# Minibinder mutations against a Streptomyces protein

The target was a putative tRNA adenosine deaminase-associated protein from Streptomyces, possibly a single domain of it.

Target sequence: MYFAALLARTEDGWEASDTELDDVETLSDLADLAREASPDDDTVLVLIEQEDAWFGVVRIDGEDDPRIYISDAAAAARSSYGEILLTAELLGKEPGDDGPDLDSLDLDGTEDGEPDDEDDDDTAAEAVPHSPVGDTEILDDLGVSEKELRALDADDALNSIAEALGASEVLETVR

Starting binder sequence: SERARLQRLFEAFVNAFLQYQYYSEKYNKARREGSSPDEQRELKQKMLQAKRNFDRARADYLRFQEYLREKRRERRRRRSQ

Folding the sequences together gives this model.
């Protein structure tokens, strides 16, 4: 069971509507739906919560590409919304700019090409991290820091976000 | 079924990305904090293995996804003739 709500920025705060994702097949479909809720090209947030497993935020600012945060990508991948939100483009980005530069690796070309055997080569499924994916700064300018966003539990995340936005009452009207 | 295989490849791709992200962050942290050379080398090796697994899982998923798209396009061409 999931809950999805759409929060559209207005000059007086936020307007909420519930949304059904049944007709959404792609991220583009979701973005088009969100943009219809904001004719002034202001910010729209699509908040998604699936049971007590994970939450997601999709942010649309006018015609900009959607920004996405997912609290638990492994859980989301098993849900009906995995392929909509966990796009190959989102997951094609390298983790952080601090990743090692492969050009700086000291590889001797005379005996390379075959890695040493490691004992952890095919059991990754048991040790899959329950970690977020996406834009951890997605709500920074709206009063929810990366630290706060990462600390949210899935069962209370949408309420906590709405409270930080000053939108608790409007969100409650669509729950 | 083909749908079940696509789902399994998708989940493997996501899981491999998460493992690569995890070890990349661990390795970068160990470098910034000056952890022992042995710890840095071990984390680097885990990160590199996770990177290879991720590249393979992404390629497998995208290849099968494209195979299914081409199969659908071929069915449409046959119906329209």
């Amino acid at each position: 069971m999931y809950f999805a709500a759409l929060l559209a920025r207005t000059e007086d705060g936020w307007e909420a509507s519930d949304t059904e994702l049944d007709d959404v097949e792609t991220l583009s479909d979701l973005a088009d739906l969100a943009r219809e809720a904001s004719p002034d090209d202001d910010t729209v947030l699509v908040l998604i919560e699936q049971e007590d497993a994970w939450f997601g935020v999709v942010r649309i600012d006018g015609e900009d590409d959607p920004r996405i945060y997912i609290s638990d990508a492994a859980a989301a991948a098993r849900s009906s919304y995995g392929e909509i939100l966990l796009t190959a483009e989102l997951l094609g980005k390298e983790p952080g700019d601090d990743g090692p530069d492969l050009d700086s690796l000291d590889l001797d070309g005379t005996e390379d090409g075959e890695p040493d055997d490691e004992d952890d080569d095919d059991t990754a499924a048991e040790a899959v991290p329950h970690s977020p994916v996406g834009d951890t700064e997605i709500l920074d300018d709206l009063g929810v820091s990366e630290k706060e966003l990462r600390a949210l539990d899935a069962d209370d995340a949408l309420n906590s976000i709405a409270e930080a936005l000053g939108a608790s009452e409007v969100l409650e009207t669509v729950r | 079924s083909e749908r079940a295989r696509l789902q399994r490849l998708f989940e493997a791709f996501v899981n491999a990305f998460l493992q690569y992200q995890y070890y990349s962050e661990k390795y970068n942290k160990a470098r910034r904090e000056g952890s022992s050379p042995d710890e840095q080398r071990e984390l680097k090796q885990k990160m590199l293995q996770a990177k290879r697994n991720f590249d393979r899982a992404r390629a497998d998923y995208l290849r099968f996804q494209e195979y299914l798209r081409e199969k659908r396009r071929e069915r449409r061409r046959r119906r329209s003739q």

All structures here, and every gain, loss or tie, were computed rather than measured.

## Round 1: Q7W, Q21M and R32K

Under Q7W, Q21M and R32K, predicted affinity fell below that of the parent, the best design so far. On binder helix 1, Q7 had hydrogen-bonded to the backbone of target A77, Q21 had rested against target P95, and R32 had no stable partner. The variant could not be placed reliably. Losing the Q7 bond may have mattered, but no mutation was tested alone.

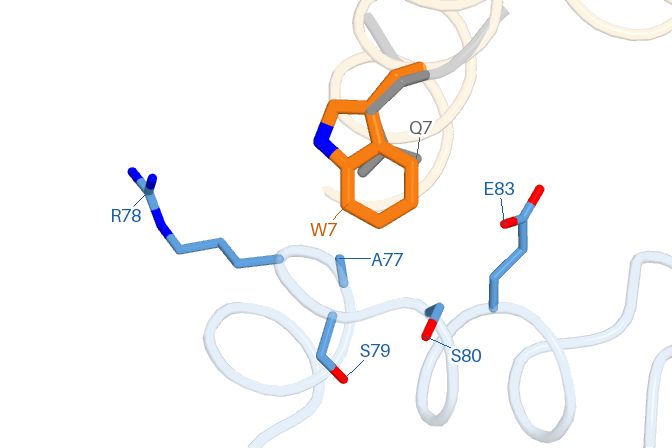
Q7W near target A77, R78 and E83, with the old side chain gray, the new one orange and target residues blue. Here and below, any dashes link polar atoms that lie close in one sampled model; the discussion ignores those that don't recur across predictions.

## Round 2: R32N

With R32N, binding was expected to stay level with the parent. Neither side chain engaged the target consistently, suggesting that this charge was dispensable. Elsewhere, binder K51 gained a salt bridge to target E94 and binder F10 left target G82. The parent was kept.

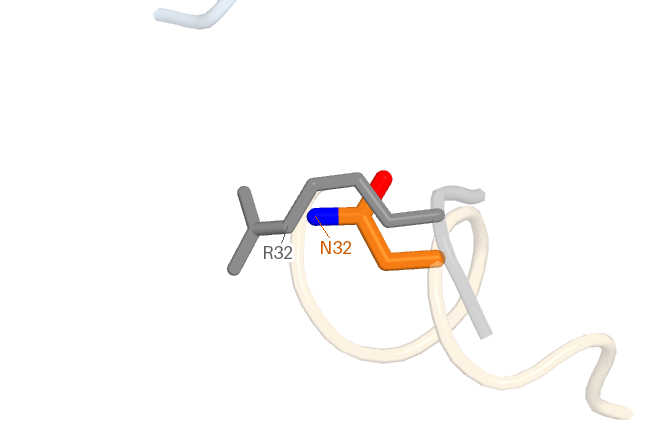
R32N, with the old binder overlaid on the new pose and no target residue close enough to draw.

## Round 3: L18F

Relative to the parent, L18F made the predicted interaction much weaker. L18, on helix 1, had fitted against target A73 and A74, and the variant had no trustworthy pose. A rigid aromatic ring was probably too bulky for such a close approach to the target helix.

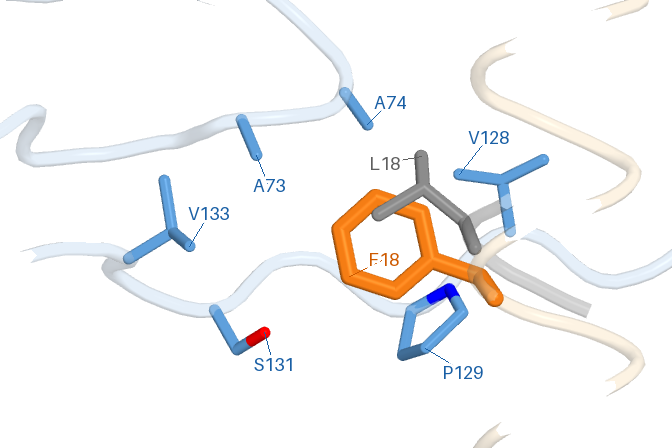
L18F beside target A73, A74, V128 and P129.

## Round 4: K44R

The helix 2 mutation K44R brought no appreciable change in predicted binding and was not retained. The lysine had lain against target L105, whereas arginine kept the charge but only grazed that residue. This contact appeared to tolerate loosening.

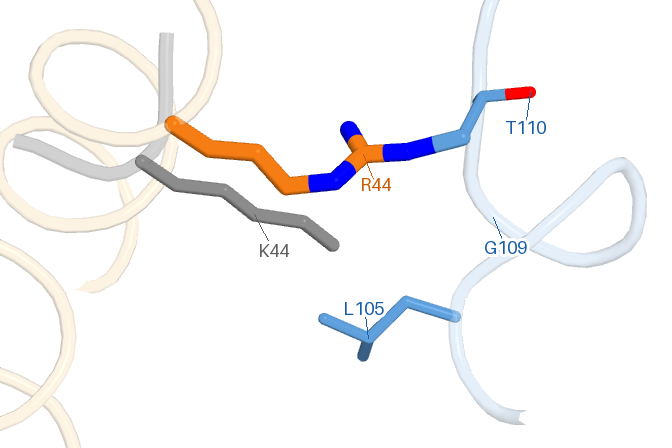
K44R near target L105, G109 and T110.

## Round 5: V14W and N15I

When the binder carried V14W and N15I, its predicted affinity fell. On helix 1, V14 had nestled among target A73, A77 and L86, while N15 had touched target V128. No dependable pose emerged. Tryptophan may have overfilled the valine's space, although N15I could also have contributed.

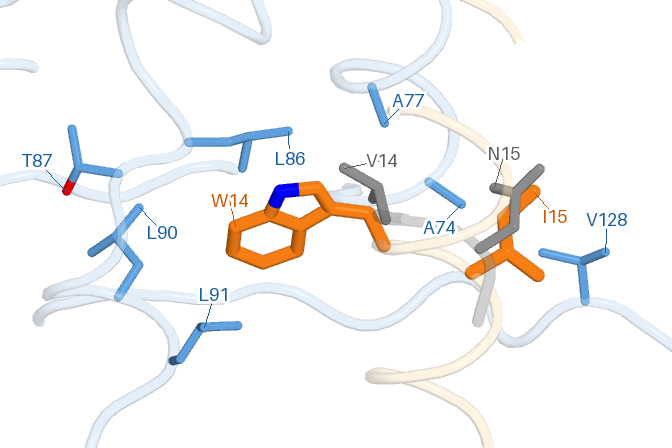
V14W and N15I near target A77, L86 and V128.

## Round 6: Q19I

Under Q19I, predicted affinity rose, and the variant became the parent. Q19, on helix 1, had hydrogen-bonded to the backbone of target A127. Isoleucine gave up that bond and instead met target A124 and V128. Covering these nonpolar side chains was plausibly worth more than a hydrogen bond that water could also supply.

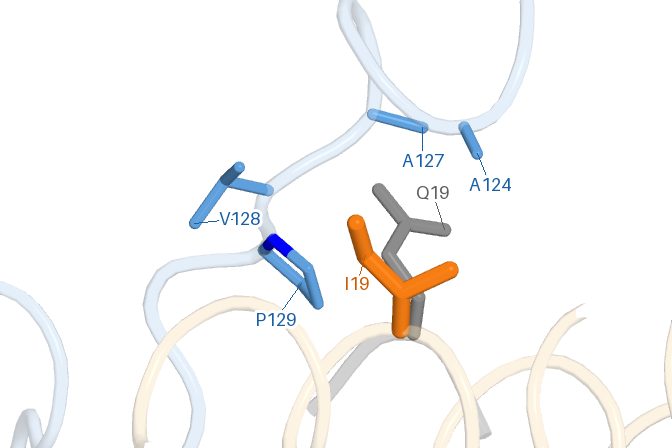
Q19I beside target A124, A127 and V128.

## Round 7: Y23W and S24T

With Y23W and S24T, binding was expected to match the parent, which stayed in place. On helix 1, neither aromatic at position 23 found a lasting partner, and threonine met target P95 just as serine had. Binder L18 lost contact with target P129, but the added bulk made little overall difference.

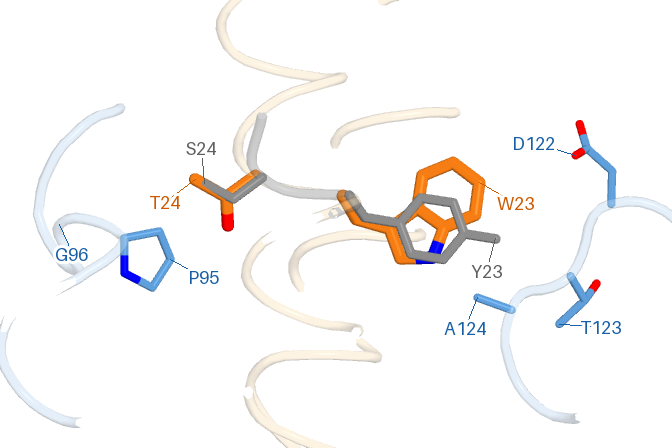
Y23W and S24T near target P95, G96 and T123.

## Round 8: V14W and N15W

Relative to the parent, V14W with N15W made the predicted interaction far weaker. Large rings replaced the residues that had met target A73, A77, L86 and V128, and the pose again became uncertain. V14W was shared with round 5, which suggested crowding at position 14, but it was never separated from a mutation at 15.

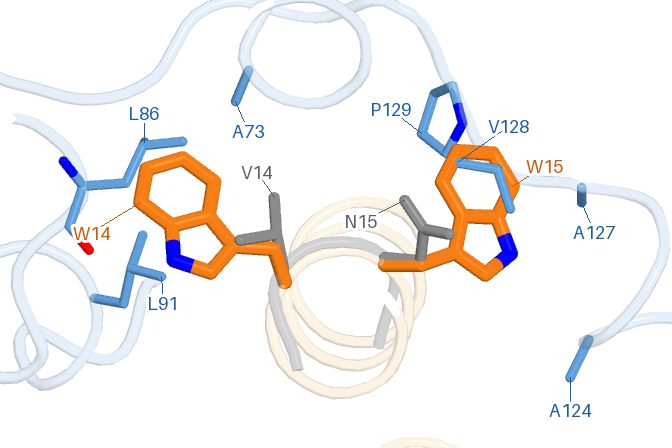
V14W and N15W overlaid on the earlier design's pose, near target A73, L86 and V128.

## Round 9: N15D, F17Y and N28Y

The helix 1 mutations N15D, F17Y and N28Y improved predicted binding, and all were carried forward. D15 kept the contact with target V128 and added a salt bridge to target R78, a positive partner on a largely acidic protein. Y17 retained target L91 and V133 but left P95. Position 28 went from brushing target P100 to brushing L105.

The pose also shifted, with binder Y23 gaining a hydrogen bond to target E126 and binder L18 leaving target P129. The salt bridge was an attractive explanation, but this round could not apportion the gain.

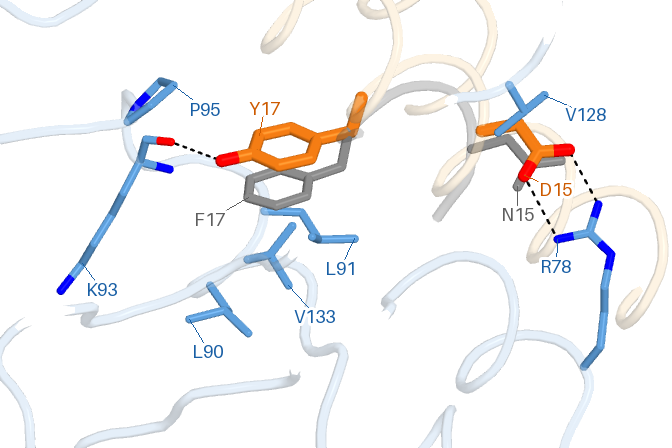
N15D and F17Y near target R78, L91, V128 and V133.

## Round 10: L6R and L48R

When the binder carried L6R and L48R, its predicted affinity held steady, so neither was kept. Both leucines had lacked stable contacts. R6, on helix 1, formed a salt bridge with target E83, and R48, on helix 2, paired with target D103 and D106. Binder Y28 also reached target G96. The cost of desolvating and ordering the arginines may have cancelled the benefit.

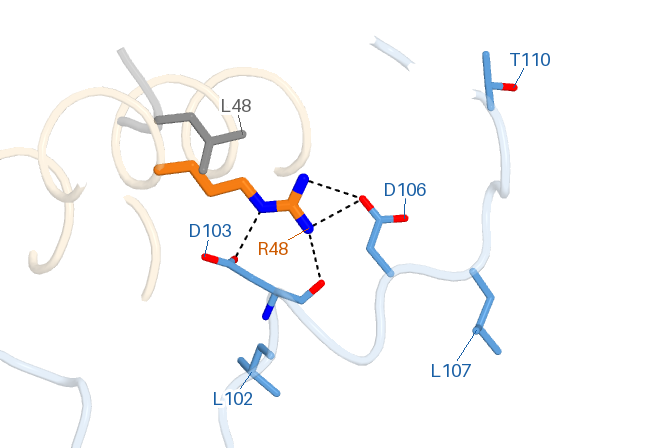
L48R near target D103, D106 and L107.

## Round 11: Y20M and Y61D

Under Y20M and Y61D, predicted affinity dropped. Y20, on helix 1, had hydrogen-bonded to target E94 and leaned on L102, while Y61, on helix 2, had hydrogen-bonded to target E83. Neither replacement held a contact. Methionine lacked the hydroxyl, and aspartate may have been repelled by E83.

The pose moved too: binder F13 and Y23 lost target A88 and E126 respectively, binder L18 traded target V128 for P129, and binder I19 picked up V128. Either mutation could have driven the decline.

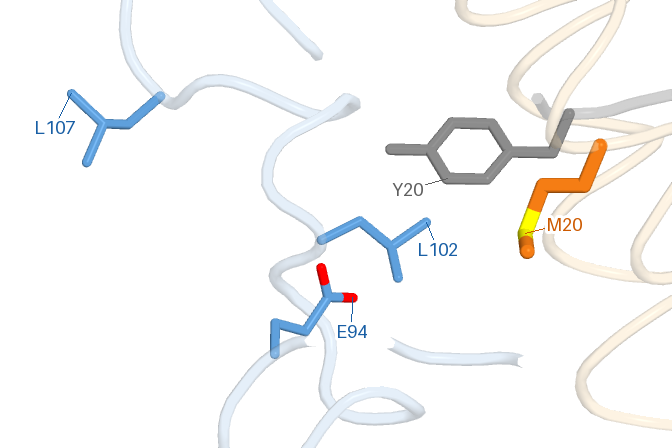
Y20M near target E94, L102 and L107.

## Round 12: Q49R and F54Y

With Q49R and F54Y on helix 2, binding was expected to increase, and this variant became the parent. Q49 had no regular partner, whereas R49 lay against target D121 and formed a salt bridge with it. F54 had only skimmed target L91, but tyrosine's hydroxyl could bond to that residue's backbone.

The gain, which neither mutation could claim alone, came despite binder F13 leaving target A88 and binder Y61 losing its bond to target E83. The Y61 bond therefore seemed nonessential.

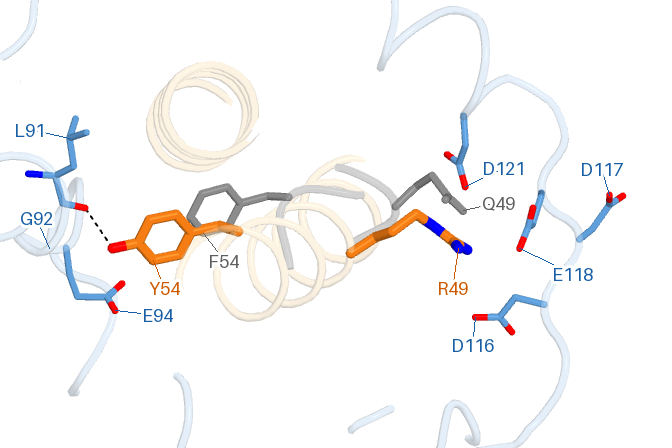
Q49R and F54Y near target L91, G92 and D121.

## Round 13: F13I and L18K

Relative to the parent, F13I with L18K made the predicted interaction much weaker. On helix 1, F13 had covered target L91, and L18 had sat against target A73, A74 and V128. The variant yielded no credible pose. Isoleucine may have fallen short of L91, and lysine would have put charge on a nonpolar patch. Alongside round 3, this hinted that position 18 needed both leucine's shape and its hydrophobicity.

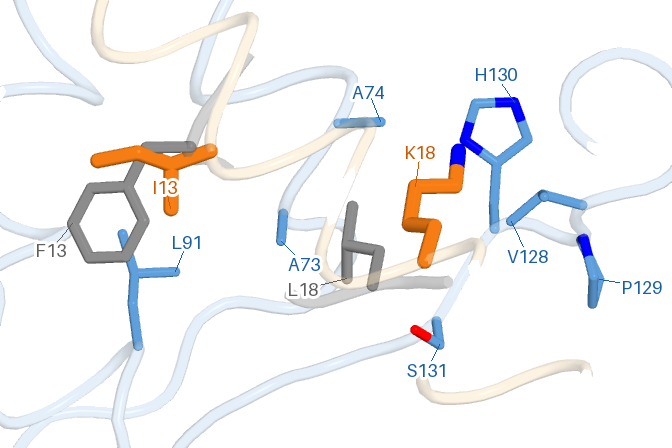
F13I and L18K near target A73, A74, L91 and V128.

## Round 14: D15Q

D15Q was a regression from the parent in predicted binding. Glutamine still touched target V128 but could not keep the salt bridge to R78. In the shifted pose, binder R49 left target D121, while binder F10 and E11 reached target G82 and A77 respectively. This single mutation supported a role for the negative charge at 15, although side-chain length changed as well.

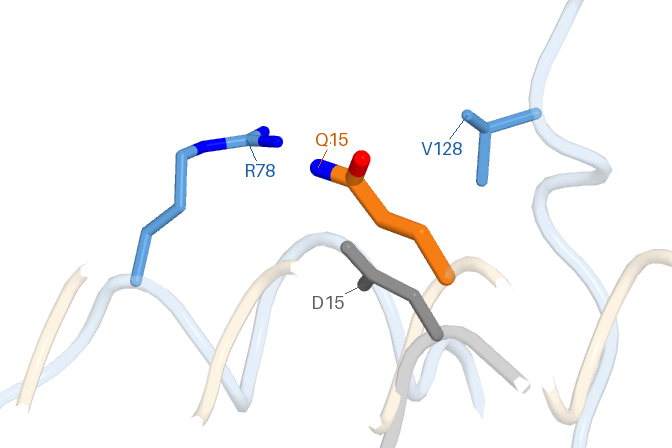
D15Q beside target R78 and V128.

## Round 15: Y27F and Q45R

When the binder carried Y27F and Q45R, its predicted affinity held steady, and the parent was retained. Either ring at position 27, on helix 1, only grazed target L105, and neither residue at 45, on helix 2, engaged the target consistently. Binder R49 lost its pairing with target D121 at no evident cost, casting doubt on that bridge's importance.

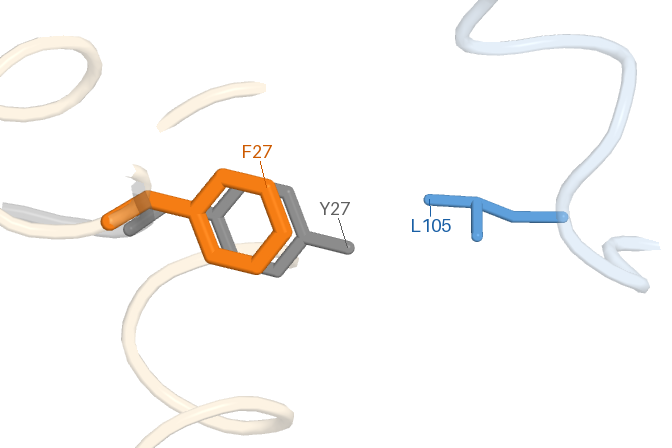
Y27F near target L105.

## The best design and what the target favored

The best design came from round 12 and carried N15D, F17Y, Q19I, N28Y, Q49R and F54Y. Its predicted binding was far better than that of the starting binder, and its interface was modelled with confidence.

Final binder sequence: SERARLQRLFEAFVDAYLIYQYYSEKYYKARREGSSPDEQRELKQKMLRAKRNYDRARADYLRFQEYLREKRRERRRRRSQ

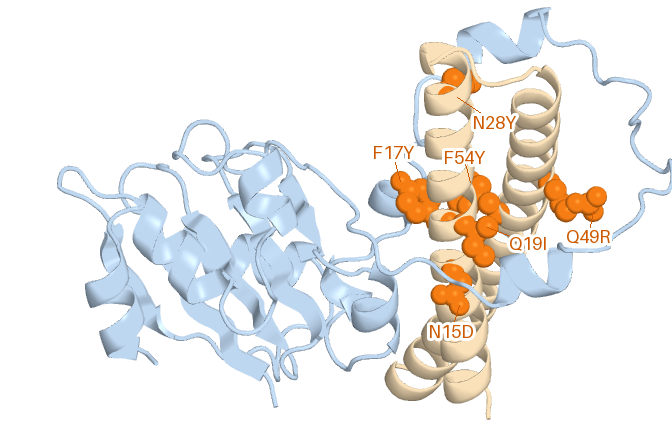
The final complex, with the target pale blue, the binder pale orange and the mutated side chains as orange spheres.

The predictions favored a closely fitted nonpolar face on binder helix 1. Its aromatic residues were F10 against target A77, E83 and L86, F13 against L91, and Y17 against L91 and V133. Smaller aliphatic residues suited the target's alanines, with binder V14 against A73 and A77 and binder L18 against A73, A74 and V128. Isoleucine was preferred to glutamine at binder position 19, although its contacts did not persist in the final model.

Around that face, the predictions favored specific polar partners, most clearly an acid at binder position 15 for target R78. Binder tyrosines donated hydrogen bonds: Y17 to the target K93 backbone, Y20 to target E94 and Y54 to the target L91 backbone. Binder Q7 and Q21 bonded to the target A77 backbone and S131 respectively, while binder K51 and, less certainly, R49 paired with target E94 and D121.

The predictions argued against aromatic bulk at binder position 18. From combined mutations only, they also discouraged tryptophan at 7 or 14, F13I with L18K, and replacing Y20 and Y61 together. Simply adding arginines against this acidic target was not enough, even when they formed salt bridges.